Tuning a minibinder against a Lewinellaceae protein

The target is a putative transcriptional regulator from Lewinellaceae.

Target sequence: MQSPPTASELAILQLLWDNGPLTVRQVHDALSEEKEVGYTTTLKTMQVMLDRGFLTREAQGRGHIYAAAIAKEDTQDKLLDNFLDRTFGGSVKGLVMRALGNRKASRKDIQELKALIDRLENEDQ

Starting binder sequence: SIQDEAVIFLYIVHDLMSDGLKAAASLRRRARRAGGSRRGRRLRRRESLVRAALRLLVLAAEQVRREFGAPPHVVRRIARLKRRIEA

This is the structural model for those sequences.
């Protein structure tokens, strides 16, 4: 099976899912708003992603635009399931209960979150 | 690595938090237009559920960050949305 996206690759995919097709410069500028990253690093990452089938590329004038080639929800769901399976026993409930374990959460907050979890589980039917 | 997967988790949760805030705002606007009707009450209940889910996402993100760490820029991204959720 194809290896999943790395964190850097996912950040680029999220930009493209949100904004539609972008040039390397546009992706780089958006990433640079949040962290220090080199233009050449971004270019190389996107070329690797093109080779891996995560992106498509089309000519636009003298340059190129890139679009995400893999589906957002399917990709995000697989990544979440894998992480939860390896860390919290495959259970969103387990993660939440650990997060609440030593906190001074109100009983009302706990009841609301429990009801939400129960509702979401029933809707996944 | 597990640390890389934790960062991936945080990126996805950030995206869900952003989408949830947009959905809650839309439901609020639609509920105001519907007034005290049955549709309006249904929309307000949906908004309440979305906001509860947003609080759950904040808790999950904080727990993952505590257990696995996160780069500073990821921490800042989450903190900005947390403030909006808790406002």
């Amino acid at each position: 099976m194809q290896s999943p996206p790395t964190a850097s690759e996912l950040a680029i995919l999220q930009l493209l899912w949100d904004n539609g097709p972008l040039t390397v410069r546009q992706v780089h500028d958006a990433l640079s708003e949040e962290k220090e990253v080199g233009y050449t690093t971004t270019l190389k990452t996107m070329q690797v992603m093109l080779d891996r089938g995560f992106l498509t590329r089309e000519a636009q004038g003298r340059g190129h635009i890139y679009a995400a080639a893999i589906a957002k929800e399917d990709t995000q769901d697989k990544l979440l399931d894998n992480f939860l399976d390896r860390t919290f026993g495959g259970s969103v409930k387990g993660l939440v209960m650990r997060a609440l374990g030593n906190r001074k959460a109100s009983r009302k907050d706990i009841q609301e979150l429990k009801a939400l979890i129960d509702r979401l589980e029933n809707e996944d039917q | 690595s597990i640390q890389d997967e934790a960062v991936i988790f945080l990126y996805i949760v950030h995206d869900l938090m952003s989408d949830g805030l947009k959905a809650a705002a839309s439901l609020r606007r639609r509920a105001r237009r519907a007034g005290g009707s049955r549709r309006g009450r249904r929309l307000r209940r949906r908004e309440s559920l979305v906001r509860a889910a947003l609080r759950l996402l904040v808790l999950a993100a904080e727990q993952v960050r505590r257990e696995f760490g996160a780069p500073p820029h990821v921490v800042r991204r989450i903190a900005r949305l947390k403030r909006r959720i808790e406002a």

Every structure and effect described here comes from comparing computer predictions of the complex, with nothing measured in the lab.

Round 1. The binder takes two substitutions, Asp4→Asn in helix 1 and Glu62→Tyr in helix 2. Asp4 has no stable contact with the target, while Glu62 forms a salt bridge with target Arg103. The variant ranks about level with the starting design, which remains the parent sequence. Neither new residue settles against the target, suggesting that this salt bridge is dispensable.

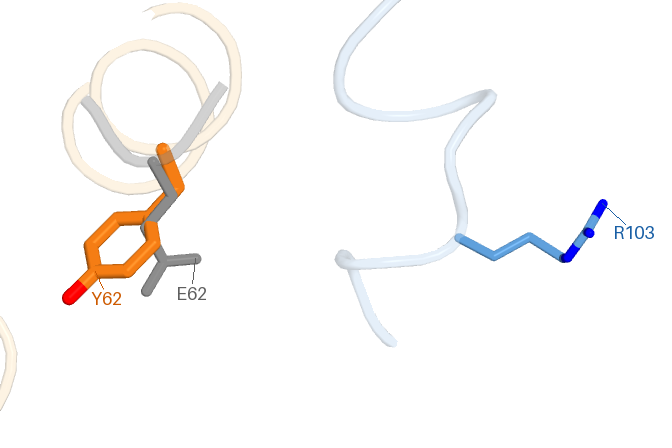
Glu62→Tyr beside target Arg103, with the old side chain in gray, the new one in orange and target residues in blue. Each close-up shows one of several predicted models, with close polar atoms joined by dashes; the description keeps to bonds found in a majority of the models.

Round 2. Leu49→Phe enlarges a helix 2 residue that rests against target Arg119. Predicted affinity is essentially unchanged, and the substitution is dropped. The ring reaches target Leu116 and Leu120 as well as Arg119, but binder Arg76 loses its hydrogen bond to the backbone of target Glu34. The gain and loss may cancel.

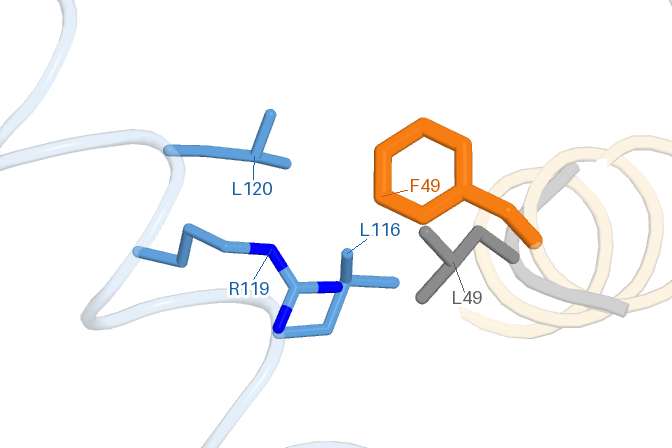
Leu49→Phe with target Leu116, Arg119 and Leu120.

Round 3. Tyr11→Ser removes a ring from helix 1, where the tyrosine touches target Ala11 and makes a backbone hydrogen bond to target Gln14. The ranking hardly moves, so the parent sequence stays. Serine gives up the packing but keeps that bond, which suggests the ring adds little in this design.

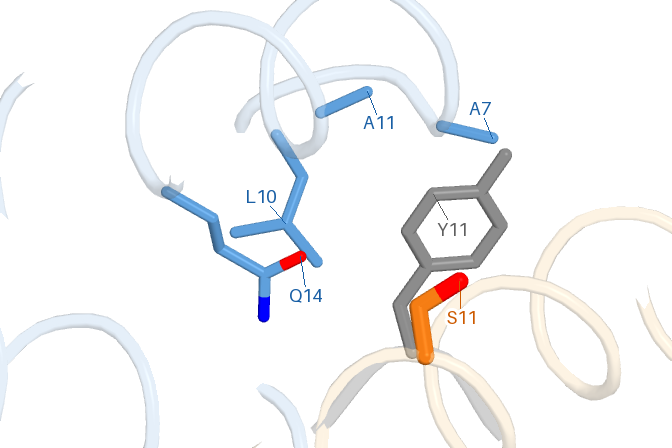
Tyr11→Ser with target Ala7, Leu10, Ala11 and Gln14.

Round 4. Leu49→Phe returns alongside Ala53→Lys in helix 2 and His73→Phe in helix 3. Leu49 contacts target Arg119, Ala53 grazes target Leu116, and His73 lies against target Lys35. The combination ranks better and becomes the parent sequence. Phe49 again spans target Leu116, Arg119 and Leu120, Lys53 also reaches Leu120, and Phe73 stays on Lys35. Elsewhere, binder Arg77 gains a salt bridge with target Glu34, while two hydrogen bonds disappear. Since Phe49 alone makes no difference, the benefit probably needs at least one of its companions, perhaps through lysine's long carbon chain helping to cover the target's leucines.

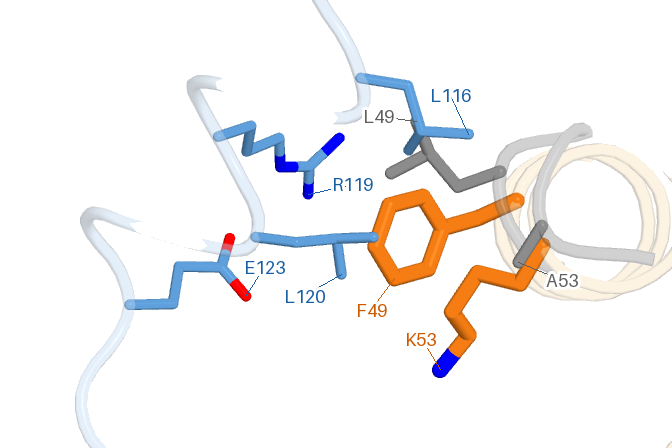
Leu49→Phe and Ala53→Lys with target Leu116, Arg119, Leu120 and Glu123.

Round 5. Val7→Glu in helix 1 is paired with Arg65→Met in helix 2. Val7 only brushes target Ala7, and Arg65 has no lasting partner on the target. The pair is expected to enhance affinity, and both are carried forward. Glu7 packs against target Ala7, while Met65 makes no steady contact. Binder Tyr11 now reaches target Leu10, and binder Leu59 reaches target Leu113. A subtle reseating of the helices could explain the gain, but neither substitution can be credited individually.

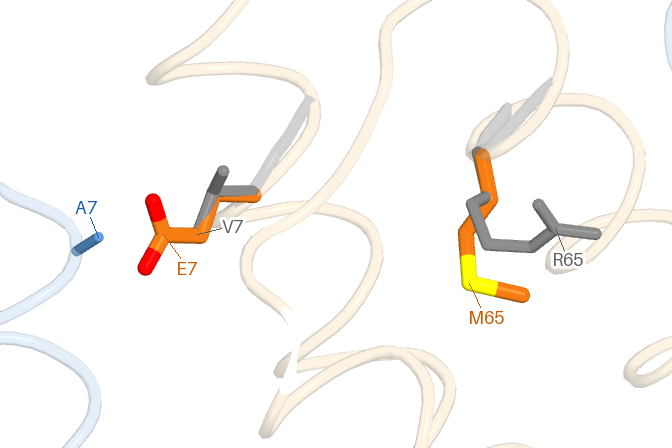
Val7→Glu and Arg65→Met, shown with target Ala7.

Round 6. Lys53→Leu and Glu62→Phe replace two charges on helix 2 with hydrophobic groups. In the parent sequence, Lys53 lies across target Leu116 and Leu120, and Glu62 pairs with target Arg103. The result ranks far worse and is discarded. Leu53 retains only Leu116, Phe62 finds no stable partner, and helix 1 loses polar links to target Gln14 and Lys72. Losing the Arg103 bridge is tolerated in round 1, so reduced packing and the wider disturbance seem likelier causes.

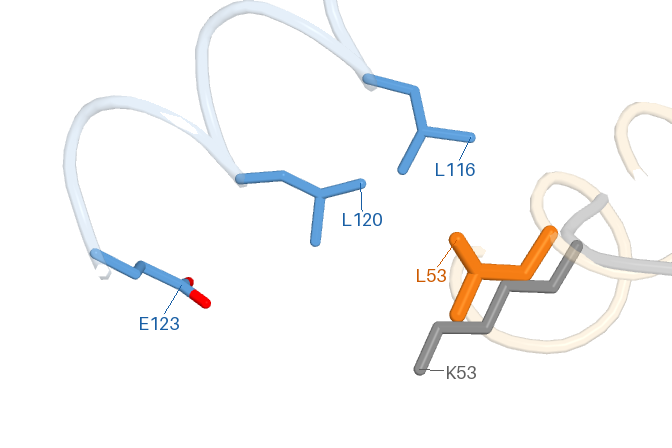
Lys53→Leu with target Leu116, Leu120 and Glu123.

Round 7. Ile8→Ala trims a helix 1 side chain that touches target Thr6, Ala7, Leu10 and Leu79. This is expected to help, and it joins the parent sequence. Alanine keeps only the Ala7 contact, but binder Asp4 now packs against target Thr6 and Ala7 and hydrogen bonds to the Ala7 backbone. The branched isoleucine may have been acting as a spacer, holding this end of the helix away from the target.

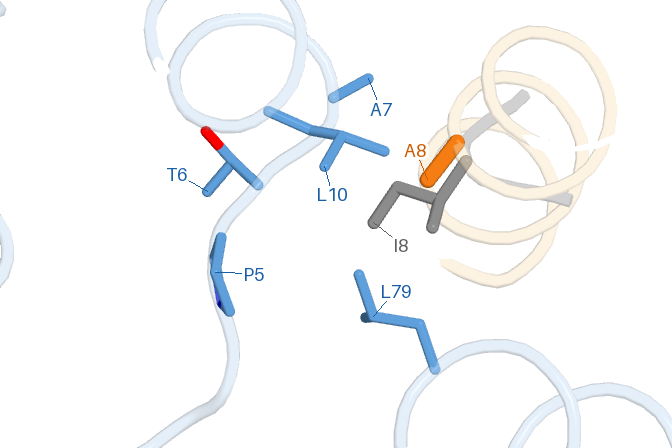
Ile8→Ala with target Pro5, Thr6, Ala7, Leu10 and Leu79.

Round 8. Phe9→Arg in helix 1 comes with Leu56→Met in helix 2. Phe9 sits among target Leu80, Phe83 and Leu95, while Leu56 meets target Val96 and Leu113. The variant ranks far worse and is set aside. It has no reliably predicted binding pose, so its contacts cannot be read. Putting a charge into a hydrophobic cluster is a plausible cause, although the methionine may contribute.

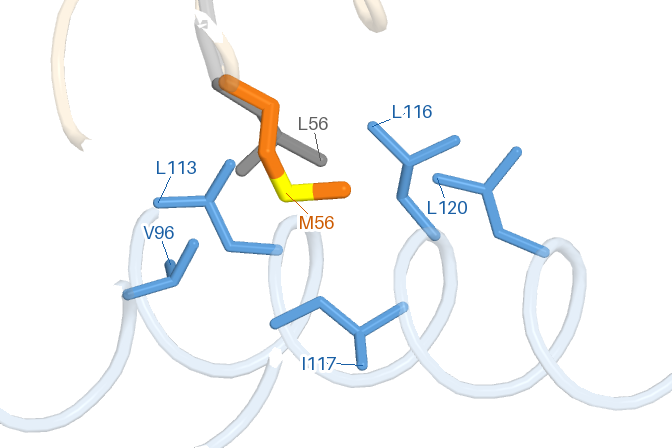
Leu56→Met overlaid on the parent's pose, near target Val96, Leu113 and Leu116.

Round 9. Two alanines grow, through Ala6→Lys in helix 1 and Ala60→Tyr in helix 2. Ala6 faces target Phe83, and Ala60 faces target Leu95. Together the substitutions are expected to reduce affinity sharply, and neither is kept. The binder can no longer be placed with confidence. One or both sites probably lack room for so large a replacement.

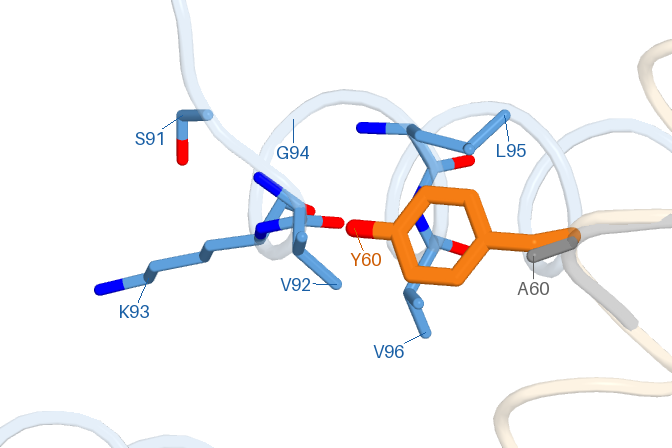
Ala60→Tyr overlaid on the parent's pose, beside the target stretch from Ser91 to Val96.

Round 10. Ala60→Arg and Gln63→Asn alter neighboring turns of helix 2. Both original residues touch target Leu95, and Gln63 also contacts target Arg98 and Ala99 and hydrogen bonds to Asn102. This design ranks far worse, leaving the parent sequence in place. No dependable pose emerges. Arginine may bring too much bulk and charge to a nonpolar surface, and asparagine may fall short of glutamine's partners, but the effects cannot be separated.

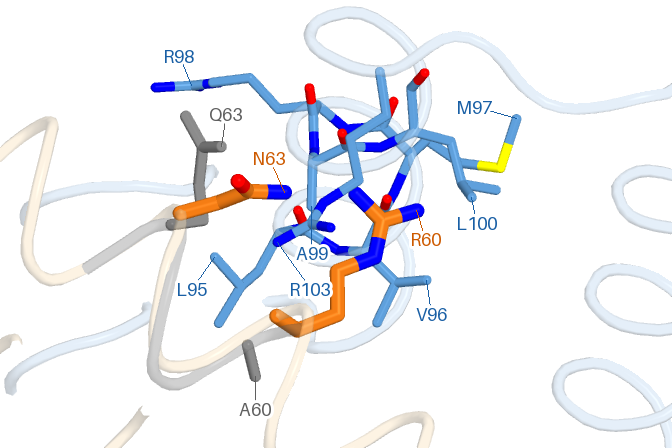
Ala60→Arg and Gln63→Asn overlaid on the parent's pose, near target Leu95, Arg98 and Ala99.

Round 11. Glu7→Leu changes the helix 1 residue lying against target Ala7. No real change in affinity is predicted, and glutamate stays. Leucine makes the same contact, so the gain in round 5 is unlikely to depend on a negative charge here.

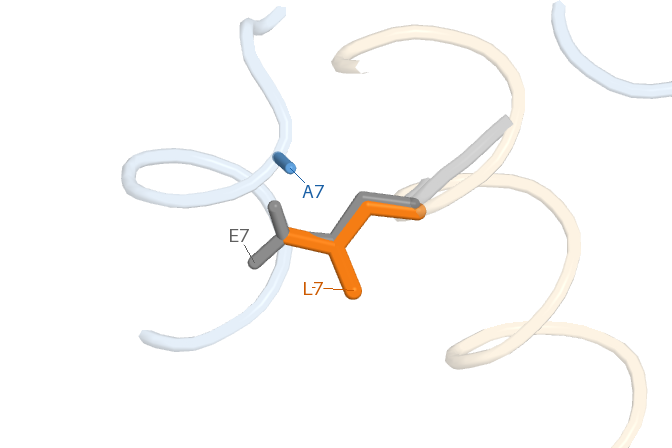
Glu7→Leu beside target Ala7.

Round 12. Tyr11→Phe removes the hydroxyl from a residue that now touches target Ala7, Leu10 and Ala11 and has a backbone hydrogen bond to Gln14. The substitution is expected to hurt and is not adopted. Phenylalanine preserves the packing, but the hydrogen bond disappears. Serine keeps that bond without penalty in round 3, so it may matter more than the ring, though the contacts do not show why a backbone bond should be lost.

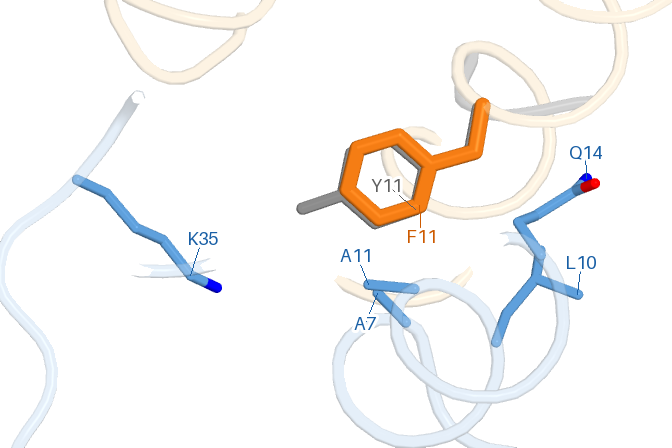
Tyr11→Phe with target Ala7, Leu10, Ala11, Gln14 and Lys35.

Round 13. Glu5→Ser and Tyr11→His in helix 1 accompany Arg77→Met in helix 3. Glu5 leans on target Phe83 and pairs with Arg86, Tyr11 contacts the target helix from Ala7 to Gln14, and Arg77 pairs with target Glu34. The trio ranks worse and is dropped. Ser5 hydrogen bonds to Arg86, His11 keeps only the Gln14 bond, and Met77 rests against Glu34. Binder Arg76 regains its bond to the Glu34 backbone, but the lost salt bridges and packing probably outweigh it.

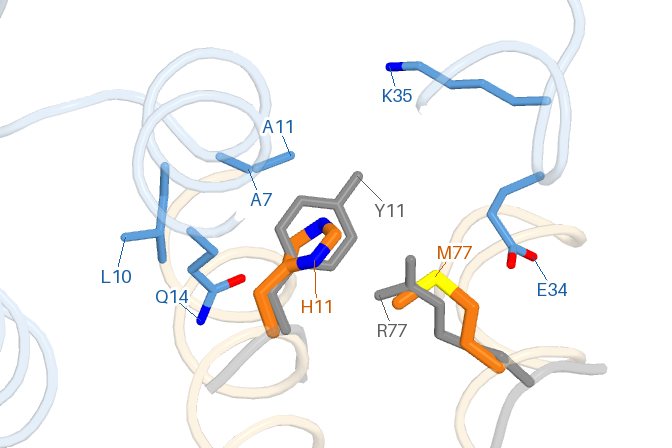
Tyr11→His and Arg77→Met with target Ala7, Leu10, Ala11, Gln14 and Glu34.

Round 14. Phe9→Leu is combined with Arg76→Lys. Phe9 nestles against target Leu80, Phe83 and Leu95, whereas Arg76, in helix 3, just skims target Glu34. A large reduction in affinity is expected, so the parent sequence stands. Leu9 holds Leu80 and Phe83 but misses Leu95, Lys76 has no steady contact, and binder Ile2 leaves target Thr87. An underfilled hydrophobic cluster is the likelier explanation, although position 9 is not tested alone.

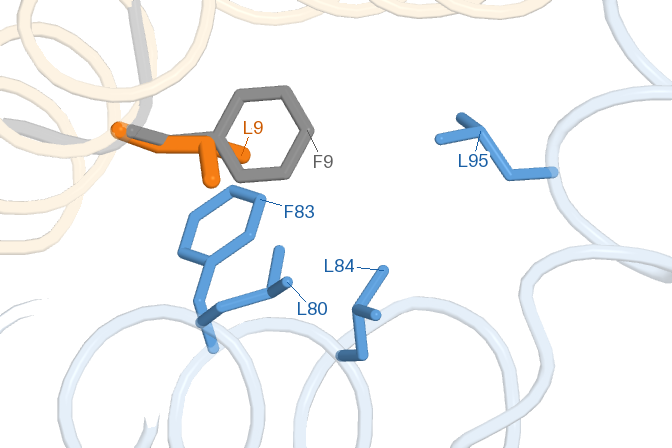
Phe9→Leu with target Leu80, Phe83, Leu84 and Leu95.

Round 15. Glu5→Trp arrives with Arg66→Gln in helix 2. Glu5 contacts target Phe83 and forms a salt bridge with Arg86, while Arg66 touches target Asn102. The pair ranks far worse and is rejected. Tryptophan spreads over target Pro4, Leu79, Asn82 and Arg86, and Gln66 scarcely reaches Asn102. The broader packing apparently cannot replace the charge pair and other contacts given up.

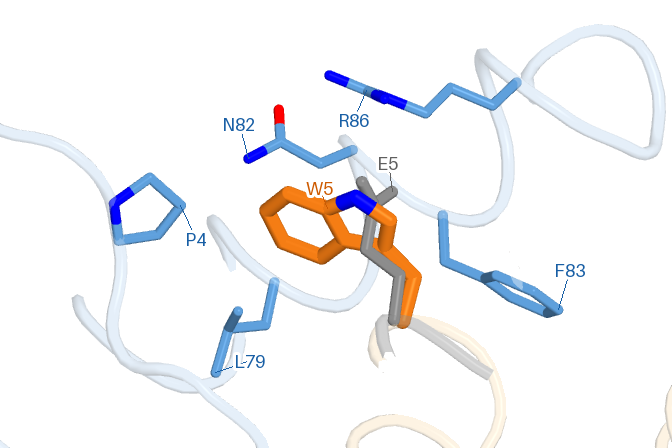
Glu5→Trp with target Pro4, Leu79, Asn82, Phe83 and Arg86.

Round 16. The substitutions are Glu7→Ile, next to target Ala7, and Leu56→Ser, where leucine covers target Val96 and Leu113. They are expected to hurt badly and are not retained. Ile7 still touches Ala7, but the binder shifts: Ser56 hydrogen bonds to target Asp109, binder Leu16 meets target Ile110, Leu113 and Lys114, and binder Phe9 loses target Leu95. Since position 7 tolerates leucine, the loss of a hydrophobic anchor at position 56 is the stronger suspect.

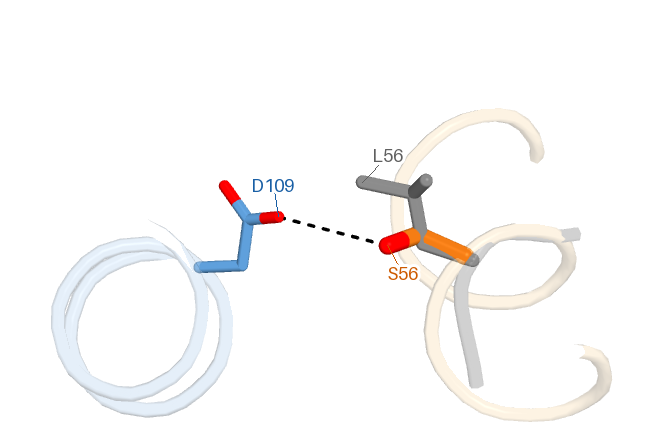
Leu56→Ser beside target Asp109, with the parent binder overlaid on the variant's pose.

Round 17. Ala60→Ile puts a larger nonpolar group where alanine touches target Leu95. It ranks about the same, and alanine remains. Isoleucine adds target Val96, but binder Phe9 loses target Leu95 and binder Val64 loses target Phe88. Moderate bulk seems to fit here, at the price of packing nearby.

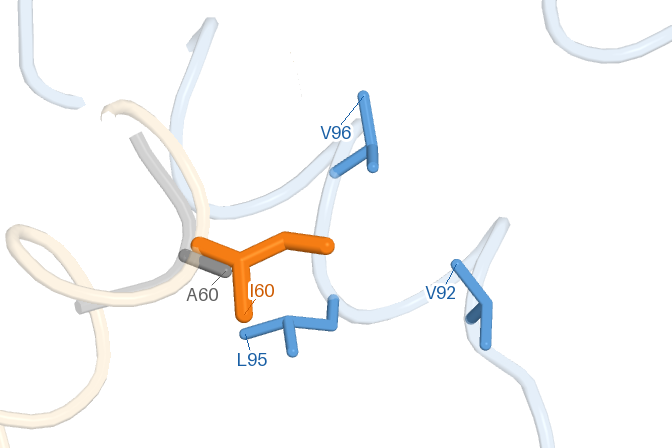
Ala60→Ile with target Val92, Leu95 and Val96.

Round 18. Glu7→Tyr is tried with Gln63→Thr. Glu7 touches target Ala7, while Gln63 runs along target Leu95, Arg98 and Ala99 and hydrogen bonds to Asn102. The variant ranks far worse and goes no further. Tyr7 keeps its contact, but Thr63 reaches only Leu95, and binder Asp4 and Ala8 lose their packing against target Ala7. Threonine is probably too short for this site, and tyrosine may also unsettle helix 1.

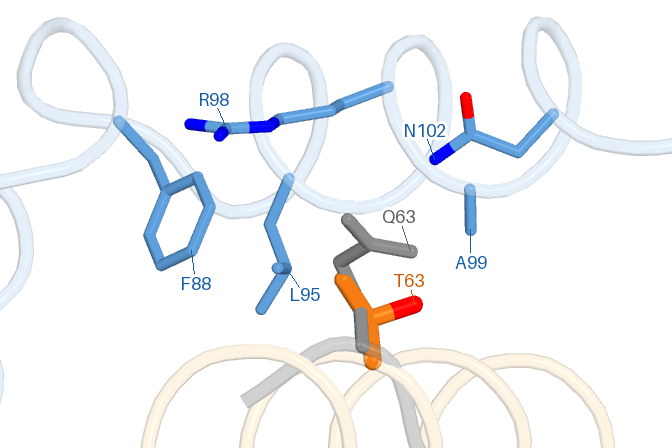
Gln63→Thr with target Phe88, Leu95, Arg98, Ala99 and Asn102.

Round 19. Glu5→Phe, on its own, replaces the glutamate that touches target Phe83 and pairs with target Arg86. It is expected to reduce affinity greatly and is not kept. The predicted pose is too uncertain to assign contacts. Taken with the serine and tryptophan variants, this suggests that position 5 needs a negative charge opposite Arg86.

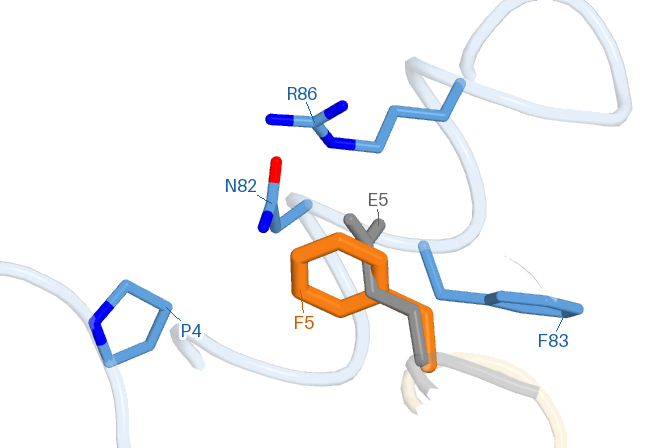
Glu5→Phe with target Pro4, Asn82, Phe83 and Arg86.

The best design overall is the parent sequence established in round 7, carrying Val7→Glu, Ile8→Ala, Leu49→Phe, Ala53→Lys, Arg65→Met and His73→Phe. It ranks far better than the starting design, and its interface is predicted with confidence.

Final binder sequence: SIQDEAEAFLYIVHDLMSDGLKAAASLRRRARRAGGSRRGRRLRRRESFVRAKLRLLVLAAEQVMREFGAPPFVVRRIARLKRRIEA

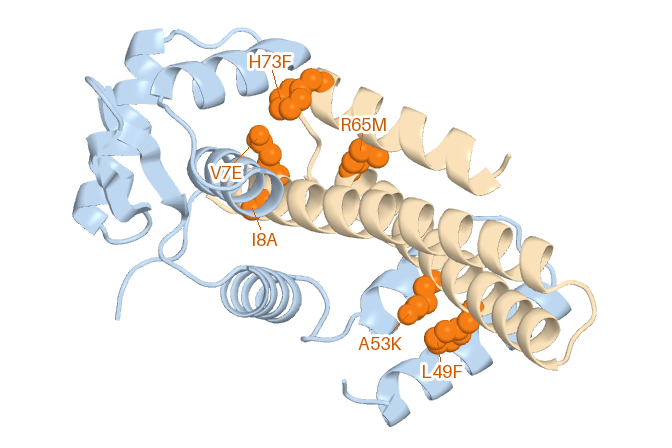
The final complex, with the target in pale blue, the binder in pale orange and side chains that differ from the start as orange spheres.

The predictions favor a binder that covers the target's hydrophobic surface around Leu80, Phe83, Phe88, Leu95 and Val96. On the binder, that means a large aromatic at position 9 and a leucine at 56, supported by the unvaried Ile2, Ile12, Leu59, Val64 and Phe68. Close approaches appear to suit small residues: alanine is preferred to isoleucine at binder position 8 and is the safe choice at 6 and 60, although 60 also accepts isoleucine. Binder Phe49, Lys53 and Phe73 are favored as a group, as are Glu7 and Met65.

Around that core, the predictions favor binder Glu5 opposite target Arg86, a binder Gln63 long enough to reach target Asn102, and a residue at 11 that preserves the bond to target Gln14. They argue against aromatics at binder position 5. With less certainty, because the substitutions come in pairs, they also argue against charged or smaller residues at 9, a small polar one at 56, shorter ones at 63, and very bulky or charged ones at 6 and 60.